Reshaping a nanobody against a DUF370 protein

The target is a DUF370 domain-containing protein from Bacillaceae: MYIHIGEDHMVRASEIIAIIDKDSAVVPETGKSINLSKGSFKSVVITEKNVYLSPLASSTLKKRSYKGKQDY

The starting nanobody, numbered sequentially rather than by an antibody scheme: QLQLQESGPGLVKPSETLSLTCTVSGGSVSIRYNLWGWIRQPPGKGLEWIGHINYKGKTDYNPSLENRVTISVDTSKNQFSLKLSSVTAADTAVYYCARVDLEEGGFDHRGQGTLVTVSS

Modelled complex:
């Protein structure tokens, strides 16, 4: 099951290691993260391979991940 | 040089609380670009994130577990911990503590894992 995390980017829900509110993370501007927002990001999505800066709120992404697991 | 080591009981009875500690050496739990967290892998299944704590003590938990999980940090011992209450057999898994380093772009260190079995 894939969830949309910003722009045209989709990740498998099972690959997500963490969904972190912007206020819980200090992200350096020049780090290795993949910024999917045009301006300020609202959440950080961590997978085994990548860190994404998402324009979507962490509560939205958590609900998308949780709803996917509840479908069965 | 950074090392993470899980410790705690390997056997927990149903309805009791699973309690694990992660000891960090070669680094500090107080670094503002780091998140400290727990993940688990049930037998034959993929990894499932549990939650993370930042340097100020703010937590973000997996919604499926948030009613039963507490993650805390003890800066004086350079440790962070997991408590998962009201366990059932579904909570049997290998539990890993982990560091996310947002400066270096990722999930770059985890412990070797500790099996916790929930059984009568």
């Amino acid at each position: 099951m894939y969830i949309h995390i910003g722009e045209d980017h989709m990740v498998r829900a099972s690959e997500i290691i963490a969904i972190i509110d912007k206020d819980s993370a200090v992200v350096p501007e020049t780090g290795k993260s993949i910024n999917l927002s045009k301006g300020s990001f609202k959440s950080v999505v961590i997978t085994e391979k990548n860190v994404y800066l998402s324009p979507l709120a962490s509560s939205t992404l958590k609900k998308r991940s949780y709803k996917g697991k509840q479908d069965y | 040089q950074l090392q993470l080591q899980e410790s705690g009981p390997g056997l927990v009875k149903p309805s009791e609380t699973l309690s694990l500690t992660c000891t960090v050496s070669g680094g500090s739990v107080s670094i503002r670009y780091n998140l400290w967290g727990w993940i688990r892998q049930p037998p034959g299944k993929g990894l499932e994130w549990i939650g993370h704590i930042n340097y100020k003590g703010k937590t973000d938990y997996n919604p499926s577990l948030e009613n039963r999980v507490t993650i805390s940090v003890d800066t004086s011992k350079n440790q962070f911990s997991l408590k998962l209450s009201s366990v059932t057999a579904a909570d049997t898994a290998v539990y890993y503590c982990a560091r996310v380093d947002l400066e270096e772009g990722g999930f770059d260190h985890r412990g070797q894992g500790t099996l916790v079995t929930v059984s009568s």

Every structure and every judgment of binding here comes from computation, not experiment.

Mutant 1. The nanobody's Leu35, in CDR1, rests on target Ile20, and its Leu102, in CDR3, on target Ala25. What follows from changing Leu35 to Thr and Leu102 to Ile?

Result: Predicted affinity decreases sharply, and the starting design remains the parent sequence. The mutant cannot be placed reliably on the target. Threonine's polarity or isoleucine's branch near the backbone may suit these nonpolar contacts poorly.

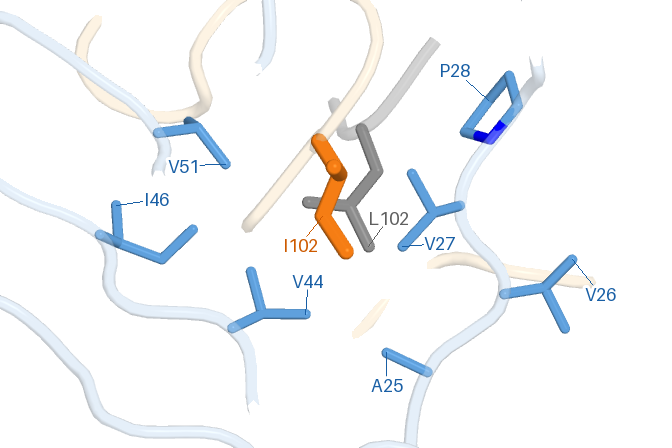
Leu102 to Ile, with the old side chain gray, the new one orange and target residues, including Ala25 and Val27, blue. Dashes in these pictures mark polar contacts in a single prediction; the text counts only contacts that most of the models share.

Mutant 2. Arg32 only grazes target Val26, while Leu35 lies against target Ile20. How do Arg32 to Lys and Leu35 to Asp fare?

Result: The pair is predicted to be harmful, and no dependable binding mode emerges. Lysine keeps arginine's charge, so the likelier cost is a carboxylate beside a hydrophobic target residue.

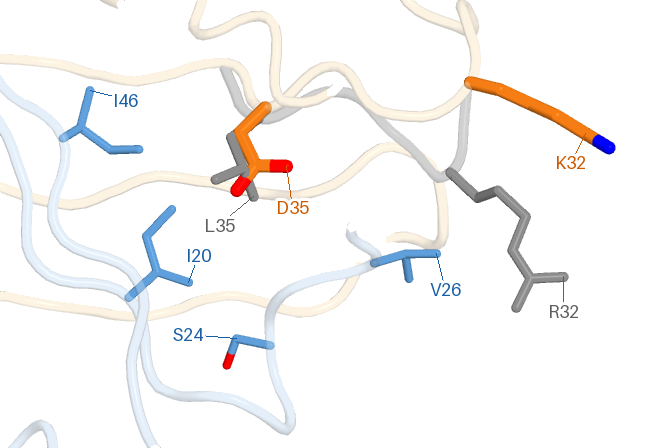
Leu35 to Asp and Arg32 to Lys, with target Ile20, Ser24, Val26 and Ile46.

Mutant 3. Tyr33 covers target Val26 and Pro28, Leu102 meets target Ala25, and Gly106 brushes target Val51. What do Tyr33 to Arg, Leu102 to Val and Gly106 to Lys do?

Result: Computed binding goes down, with the geometry left uncertain. Trading an aromatic ring for a charge and shortening the leucine could each weaken nonpolar packing.

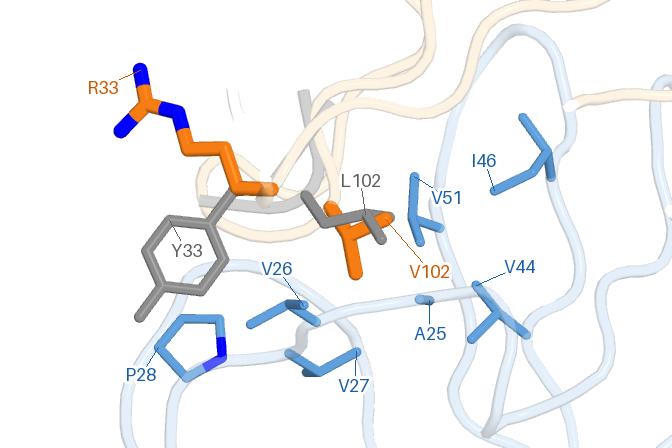
Leu102 to Val and Tyr33 to Arg, with target Ala25 through Pro28.

Mutant 4. Leu102 contacts target Ala25, and Gly105 skims target Lys32 and Val51. What is the effect of Leu102 to His with Gly105 to Ser?

Result: A large predicted loss follows, without a trustworthy model of the complex. Histidine may be too polar for its surroundings, or serine may restrict the CDR3 backbone.

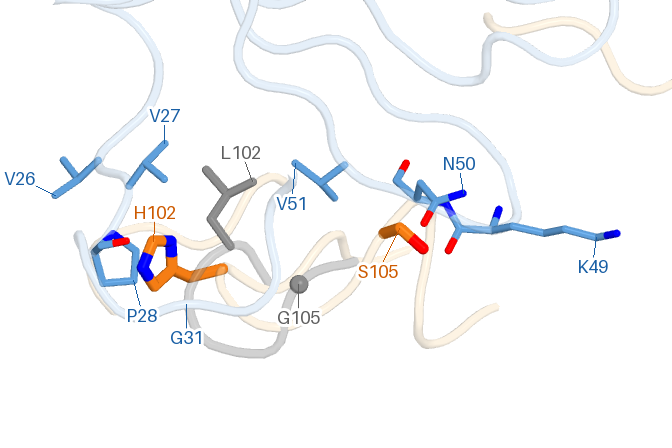
Leu102 to His and Gly105 to Ser in superposition, with target Val27, Pro28 and Val51.

Mutant 5. With Leu35 on target Ile20 and Gly105 just reaching target Lys32 and Val51, what comes of Leu35 to Val and Gly105 to Ala?

Result: The pair is predicted to be harmless but no improvement, so the parent sequence stays. Val35 touches target Ala25, Ala105 settles against target Lys32 and Val51, and Arg32 meets target Val26. Contacts with target Ala18, Ile20 and Tyr66 are lost elsewhere, perhaps cancelling those additions.

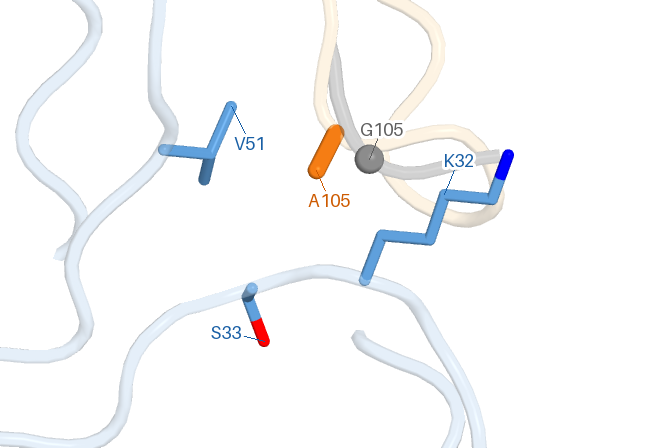
Gly105 to Ala, with target Lys32, Ser33 and Val51.

Mutant 6. Tyr33 lies over target Val26 and Pro28. In CDR2, Asp60 touches target Ile20, hydrogen-bonds to target Ser24 and forms a salt bridge with target Lys62. What about Tyr33 to Leu and Asp60 to Gly?

Result: These substitutions are expected to reduce affinity, and the nanobody's placement becomes unclear. Glycine leaves no side chain to meet the target, and leucine may be a poor substitute for a flat ring against proline.

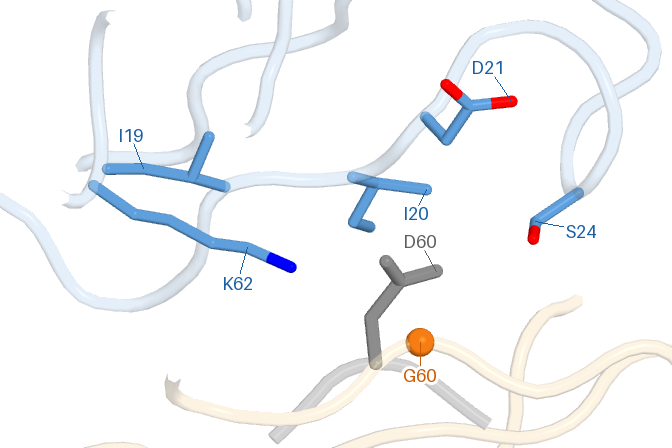
Asp60 to Gly, with target Ile20, Ser24 and Lys62.

Mutant 7. Asn54 touches target Ser24 and hydrogen-bonds to its backbone, Gly57 has no lasting contact, and Gly106 grazes target Val51. How does binding respond to Asn54 to Gln, Gly57 to Arg and Gly106 to Met?

Result: Predicted affinity increases, and this becomes the parent sequence. Gln54 lies against target Ala25 and Val26 and hydrogen-bonds to the latter's backbone, while Arg57 and Met106 add no firm contact. The nanobody's His52 and Lys58 gain hydrogen bonds to the target backbone at Ser24 and Asp23, respectively, although some packing on target Ala18 and Ile20 is lost. Glutamine's extra reach plausibly helps, but it is not tested alone.

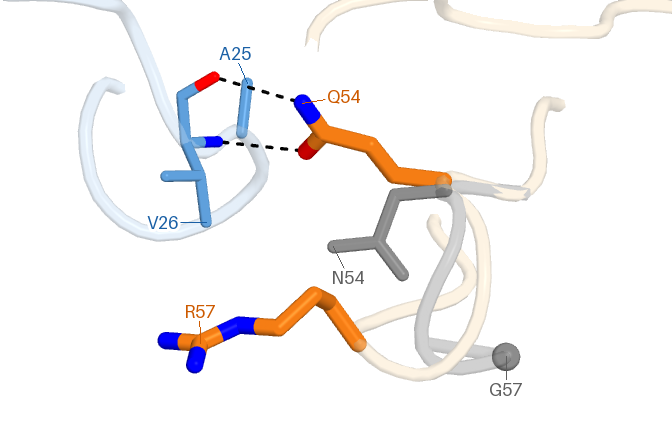
Asn54 to Gln and Gly57 to Arg in superposition, with target Ala25 and Val26.

Mutant 8. Leu35 now only brushes target Ile20, Ala25 and Ile46. Lys58 touches target Ser24 and bonds to the backbone of target Asp23. What happens with Leu35 to Ala and Lys58 to Glu?

Result: Computed binding goes down steeply, and no clear docking arrangement is found. Glutamate cannot donate lysine's hydrogen bond and may be repelled by target Asp23, while alanine may leave a cavity.

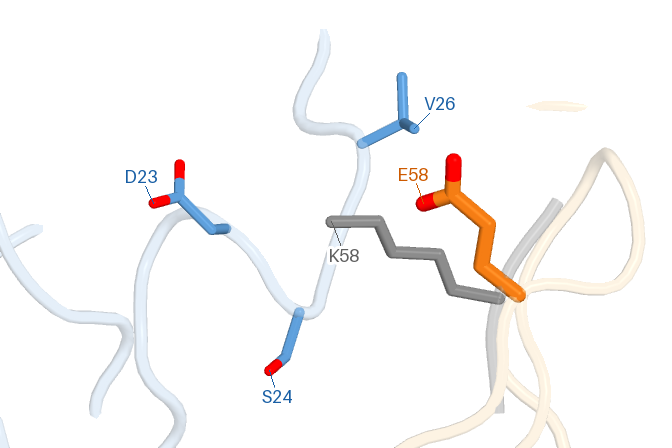
Lys58 to Glu in superposition, with target Asp23, Ser24 and Val26.

Mutant 9. Arg32 scarcely reaches target Val26, and Glu103 shares a backbone-to-backbone hydrogen bond with target Lys32. What do Arg32 to Ser and Glu103 to Tyr bring?

Result: There is a predicted gain, and both substitutions enter the parent sequence. Tyr103 keeps the backbone bond and adds packing on target Pro28 and Gly31, while Ser32 makes no stable contact. Leu35 also meets target Ala25, and His52 closes on target Ser24. The surface covered by the new ring is a plausible cause.

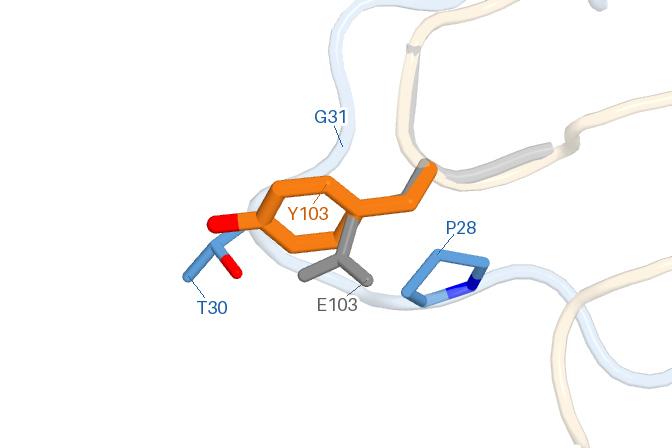
Glu103 to Tyr, with target Pro28, Thr30 and Gly31.

Mutant 10. Tyr33 sits on target Val26 and Pro28, Trp36 has no regular target contact, and Gln54 touches target Val26 and bonds to its backbone. How do Tyr33 to Gly, Trp36 to Tyr and Gln54 to Asn fare?

Result: The combination is predicted to be very harmful, and its contacts cannot be read with confidence. Removing the ring and shortening the amide probably loosen the hold on target Val26. Replacing Trp36 could also disturb the nanobody's core.

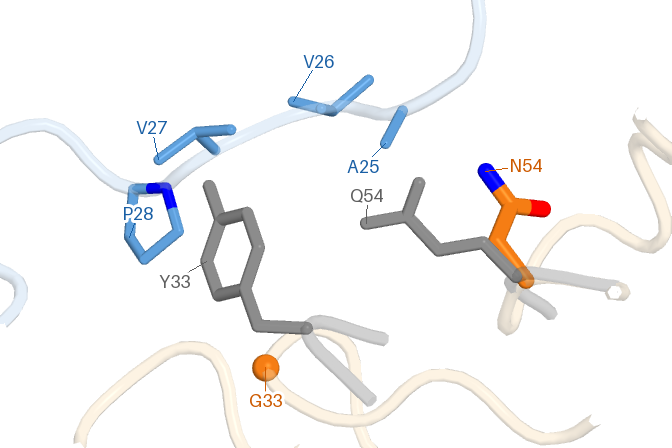
Gln54 to Asn and Tyr33 to Gly in superposition, with target Ala25 through Pro28.

Mutant 11. Ile31 has no consistent target partner, Arg57 now leans on target Val26, and Tyr103 covers target Pro28 and Gly31. What follows from Ile31 to Ser, Arg57 to Gly and Tyr103 to Asp?

Result: Predicted affinity decreases. Neither Ser31 nor Gly57 engages the target. Asp103 keeps its contact with target Pro28 and the backbone bond to target Lys32 but lets go of target Gly31. Packing on target Ile17, Ser24 and Ala25 also thins, so reduced surface contact is a reasonable explanation.

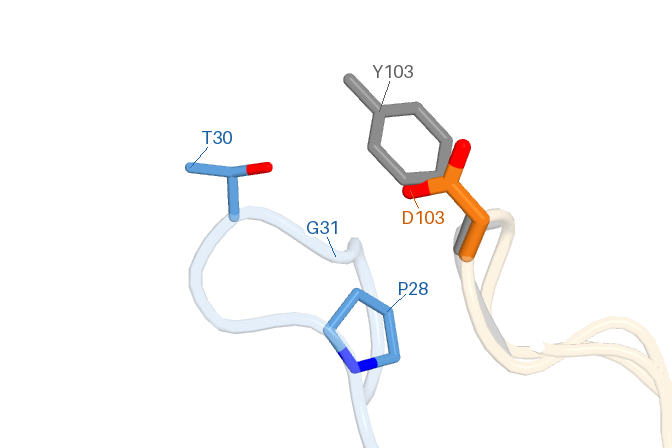
Tyr103 to Asp, with target Pro28, Thr30 and Gly31.

Mutant 12. Val100 presses on Ile46 in a target strand, and Met106 lightly touches target Lys49 and Val51. What is expected from Val100 to Ser and Met106 to Pro?

Result: The predicted loss is large, with no well-defined complex. Serine puts a hydroxyl at a hydrophobic contact, and proline may bend CDR3 out of shape. Either could be responsible.

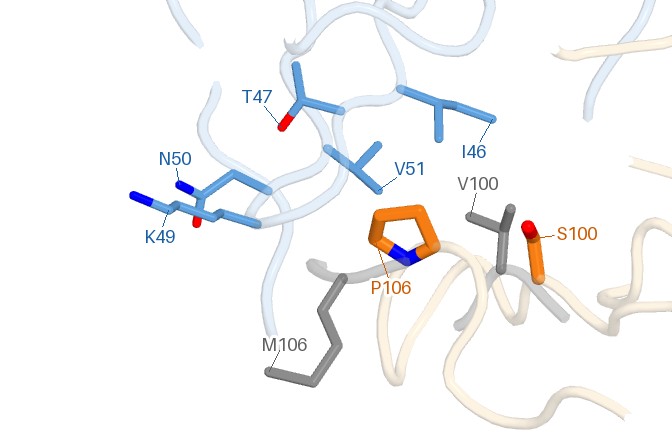
Met106 to Pro and Val100 to Ser, with target Ile46, Lys49 and Val51.

Mutant 13. His52 touches target Ile20 and Ser24, bonding to the latter's backbone. Tyr103 lies on target Pro28 and Gly31, and Gly105 pairs its backbone with that of target Val51. What about His52 to Arg, Tyr103 to Gln and Gly105 to Asn?

Result: Together they are expected to reduce affinity greatly, and the binding mode is unresolved. Arginine may not fit the histidine's site, or asparagine may upset the backbone pairing, but the three effects cannot be separated here.

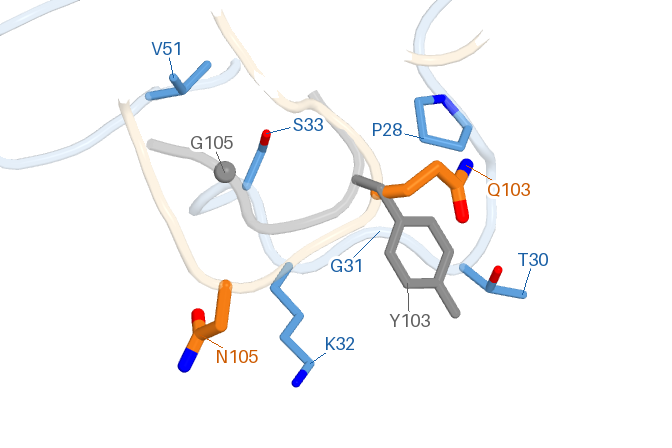
Tyr103 to Gln and Gly105 to Asn in superposition, with target Pro28, Lys32 and Val51.

Mutant 14. Ser30 makes no persistent contact, while Gln54 and Asp60 touch and hydrogen-bond to target Val26 and Ser24, respectively. What do Ser30 to Thr, Gln54 to Asn and Asp60 to Ser do?

Result: Computed binding goes down by a wide margin. Thr30 remains uninvolved, and Asn54 and Ser60 merely graze target Ser24, with both hydrogen bonds gone. Leu102 gains target Ala25, but other packing is lost, including Tyr33 on target Val26. The shorter side chains at 54 and 60 appear to fall short of their partners.

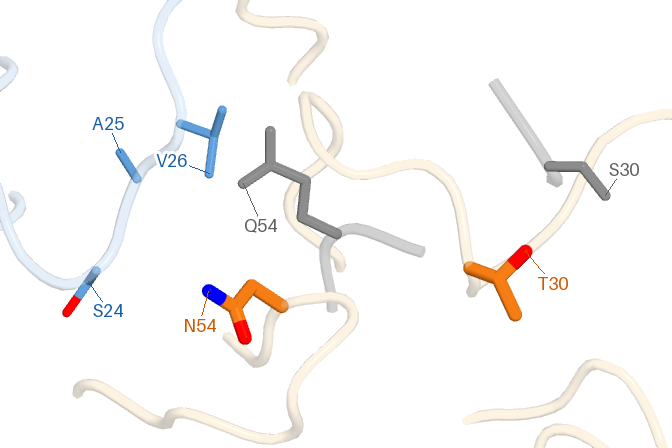
Gln54 to Asn and Ser30 to Thr, with target Ser24, Ala25 and Val26.

Mutant 15. Leu102 now rests on target Val27, and Gly105 has its backbone bond to target Val51. How does the design respond to Leu102 to Ile and Gly105 to Gln?

Result: Predicted affinity decreases markedly, and no reliable structure shows why. A long side chain at 105 could crowd the paired backbones. Isoleucine at 102 is also suspect, having appeared in mutant 1.

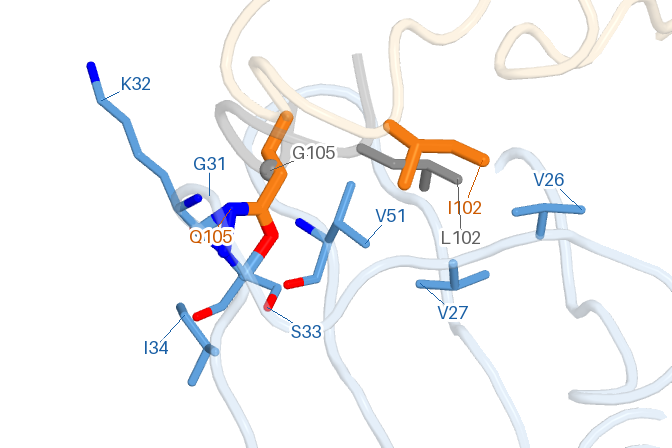
Gly105 to Gln and Leu102 to Ile, with target Val27, Lys32 and Val51.

Mutant 16. Asp60 touches and hydrogen-bonds to target Ser24. Tyr103 covers target Pro28 and Gly31 and bonds through its backbone to target Lys32. What comes of Asp60 to Tyr and Tyr103 to Gln?

Result: The pair is expected to enhance affinity and is carried into the parent sequence. Tyr60 gives up the hydrogen bond but spans target Ile20 and Ser24. Gln103 retains target Pro28 and the backbone bond, and adds a hydrogen bond to the backbone of target Thr30. Both may contribute, outweighing some lost packing elsewhere on target Ile17 and Ser24. In hindsight, Gln103 is an unlikely culprit in mutant 13.

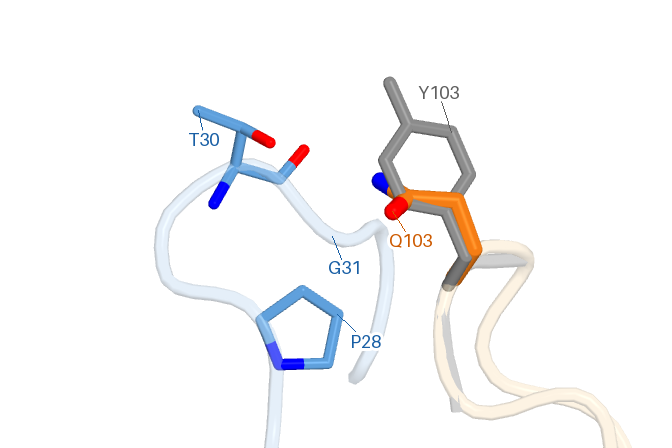
Tyr103 to Gln, with target Pro28, Thr30 and Gly31.

Mutant 17. Lys58 runs along target Ser24, Ala25 and Val26, Val100 meets target Ile46, and Met106 skims target Lys49 and Val51. What is the effect of Lys58 to Trp, Val100 to Asn and Met106 to Leu?

Result: A heavy predicted loss comes with an uncertain placement. A polar amide against target Ile46 would echo the serine of mutant 12, and tryptophan may be too bulky for the lysine's place.

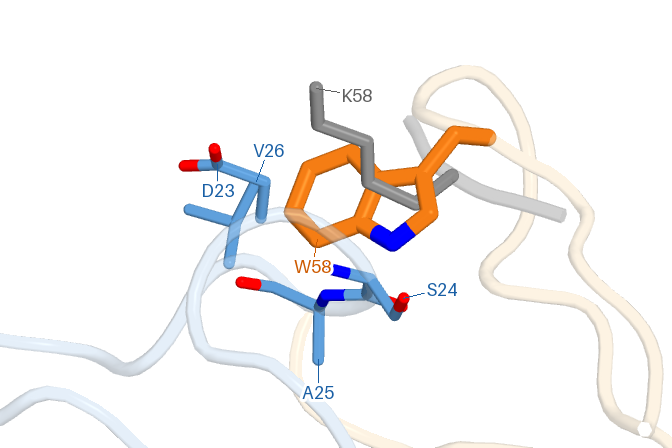
Lys58 to Trp in superposition, with target Asp23 through Val26.

Mutant 18. Tyr33 contacts target Val26 and Pro28, Leu102 touches target Val27, and Gly105 bonds to the backbone of target Val51. What happens with Tyr33 to Trp, Leu102 to Phe and Gly105 to Ala?

Result: The set is predicted to be harmful. Trp33 keeps the same partners, Phe102 spreads across target Ala25, Val27, Pro28, Val44 and Val51, and Ala105 touches target Lys32 and Val51. However, the backbone bond at 105 disappears, as does the bond from Gln103 to target Thr30. Broader packing apparently does not repay those losses.

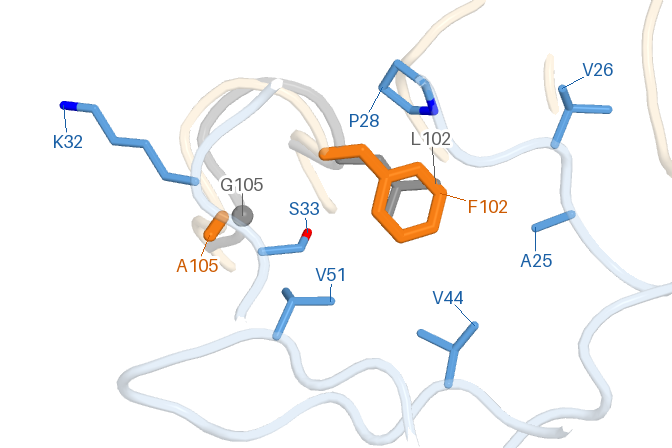
Leu102 to Phe and Gly105 to Ala, with target Ala25, Pro28, Lys32, Val44 and Val51.

Mutant 19. Tyr60 lies against target Ile20 and Ser24, and Phe107 against target Ile17 and Ile46. How do Tyr60 to Leu and Phe107 to Trp fare?

Result: Computed binding goes down substantially. Both new residues keep the old partners, and Trp107 also reaches target Glu48, so the contacts do not explain the loss.

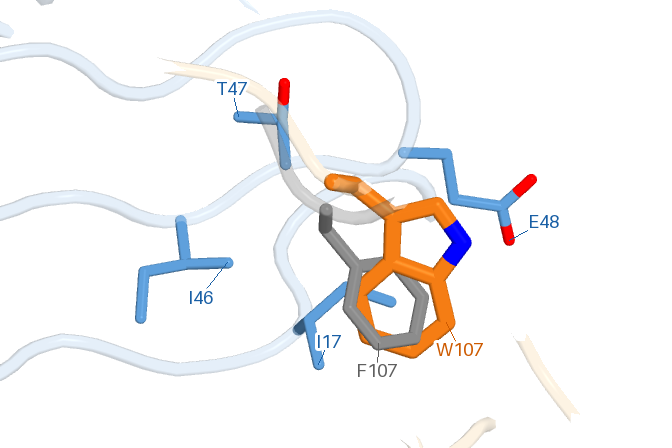
Phe107 to Trp, with target Ile17, Ile46, Thr47 and Glu48.

The best design is mutant 16, with a large predicted gain over the start and a confidently modelled interface. It carries Arg32 to Ser, Asn54 to Gln, Gly57 to Arg, Asp60 to Tyr, Glu103 to Gln and Gly106 to Met.

Its sequence is: QLQLQESGPGLVKPSETLSLTCTVSGGSVSISYNLWGWIRQPPGKGLEWIGHIQYKRKTYYNPSLENRVTISVDTSKNQFSLKLSSVTAADTAVYYCARVDLQEGMFDHRGQGTLVTVSS

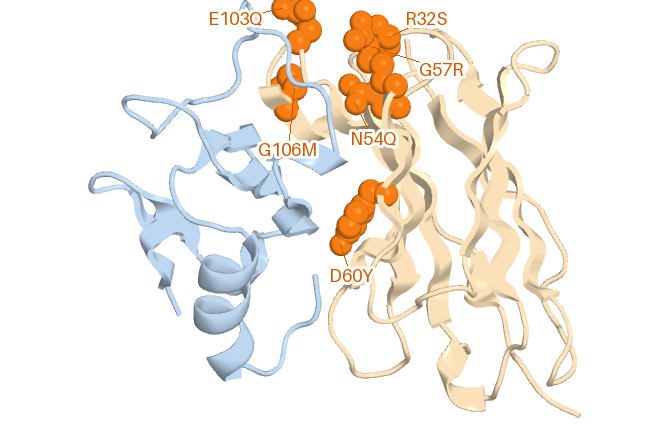
The whole final complex, with the target pale blue, the nanobody pale orange and side chains that differ from the start as orange spheres.

The predictions favor a binder that hydrogen-bonds to this target's exposed backbone. In CDR2, His52 bonds to target Ser24 and Gln54 reaches target Val26, with the long side chains of Arg57 and Lys58 alongside. In CDR3, Gln103 bonds to target Thr30 and Lys32, and Gly105 pairs with target Val51, while Glu104 adds a salt bridge to target Lys32. Tyrosine also serves at 103, and alanine is tolerated at 105 in one early combination.

Around those bonds, the predictions favor nonpolar side chains of matching shape. Aromatic rings suit Tyr33 on target Val26 and Pro28, Tyr60 on target Ile20 and Ser24, and Phe107 on target Ile17 and Ile46. The framework's Trp49, never varied, covers target Ile17 and Ala18. The aliphatic Leu35, Val100 and Leu102 meet target Ala25, Ile46 and Val27, respectively.

Because every mutant combines substitutions, the cautions are inferences. The predictions disfavor polar residues at nanobody positions 35 and 100, replacing Tyr33 or Leu102, shortening the side chain at 54 or 60, an acid or a bulky ring at 58, and anything larger than alanine at 105. They give no support to adding bulk merely to touch more of the target, particularly where it costs a hydrogen bond to the backbone.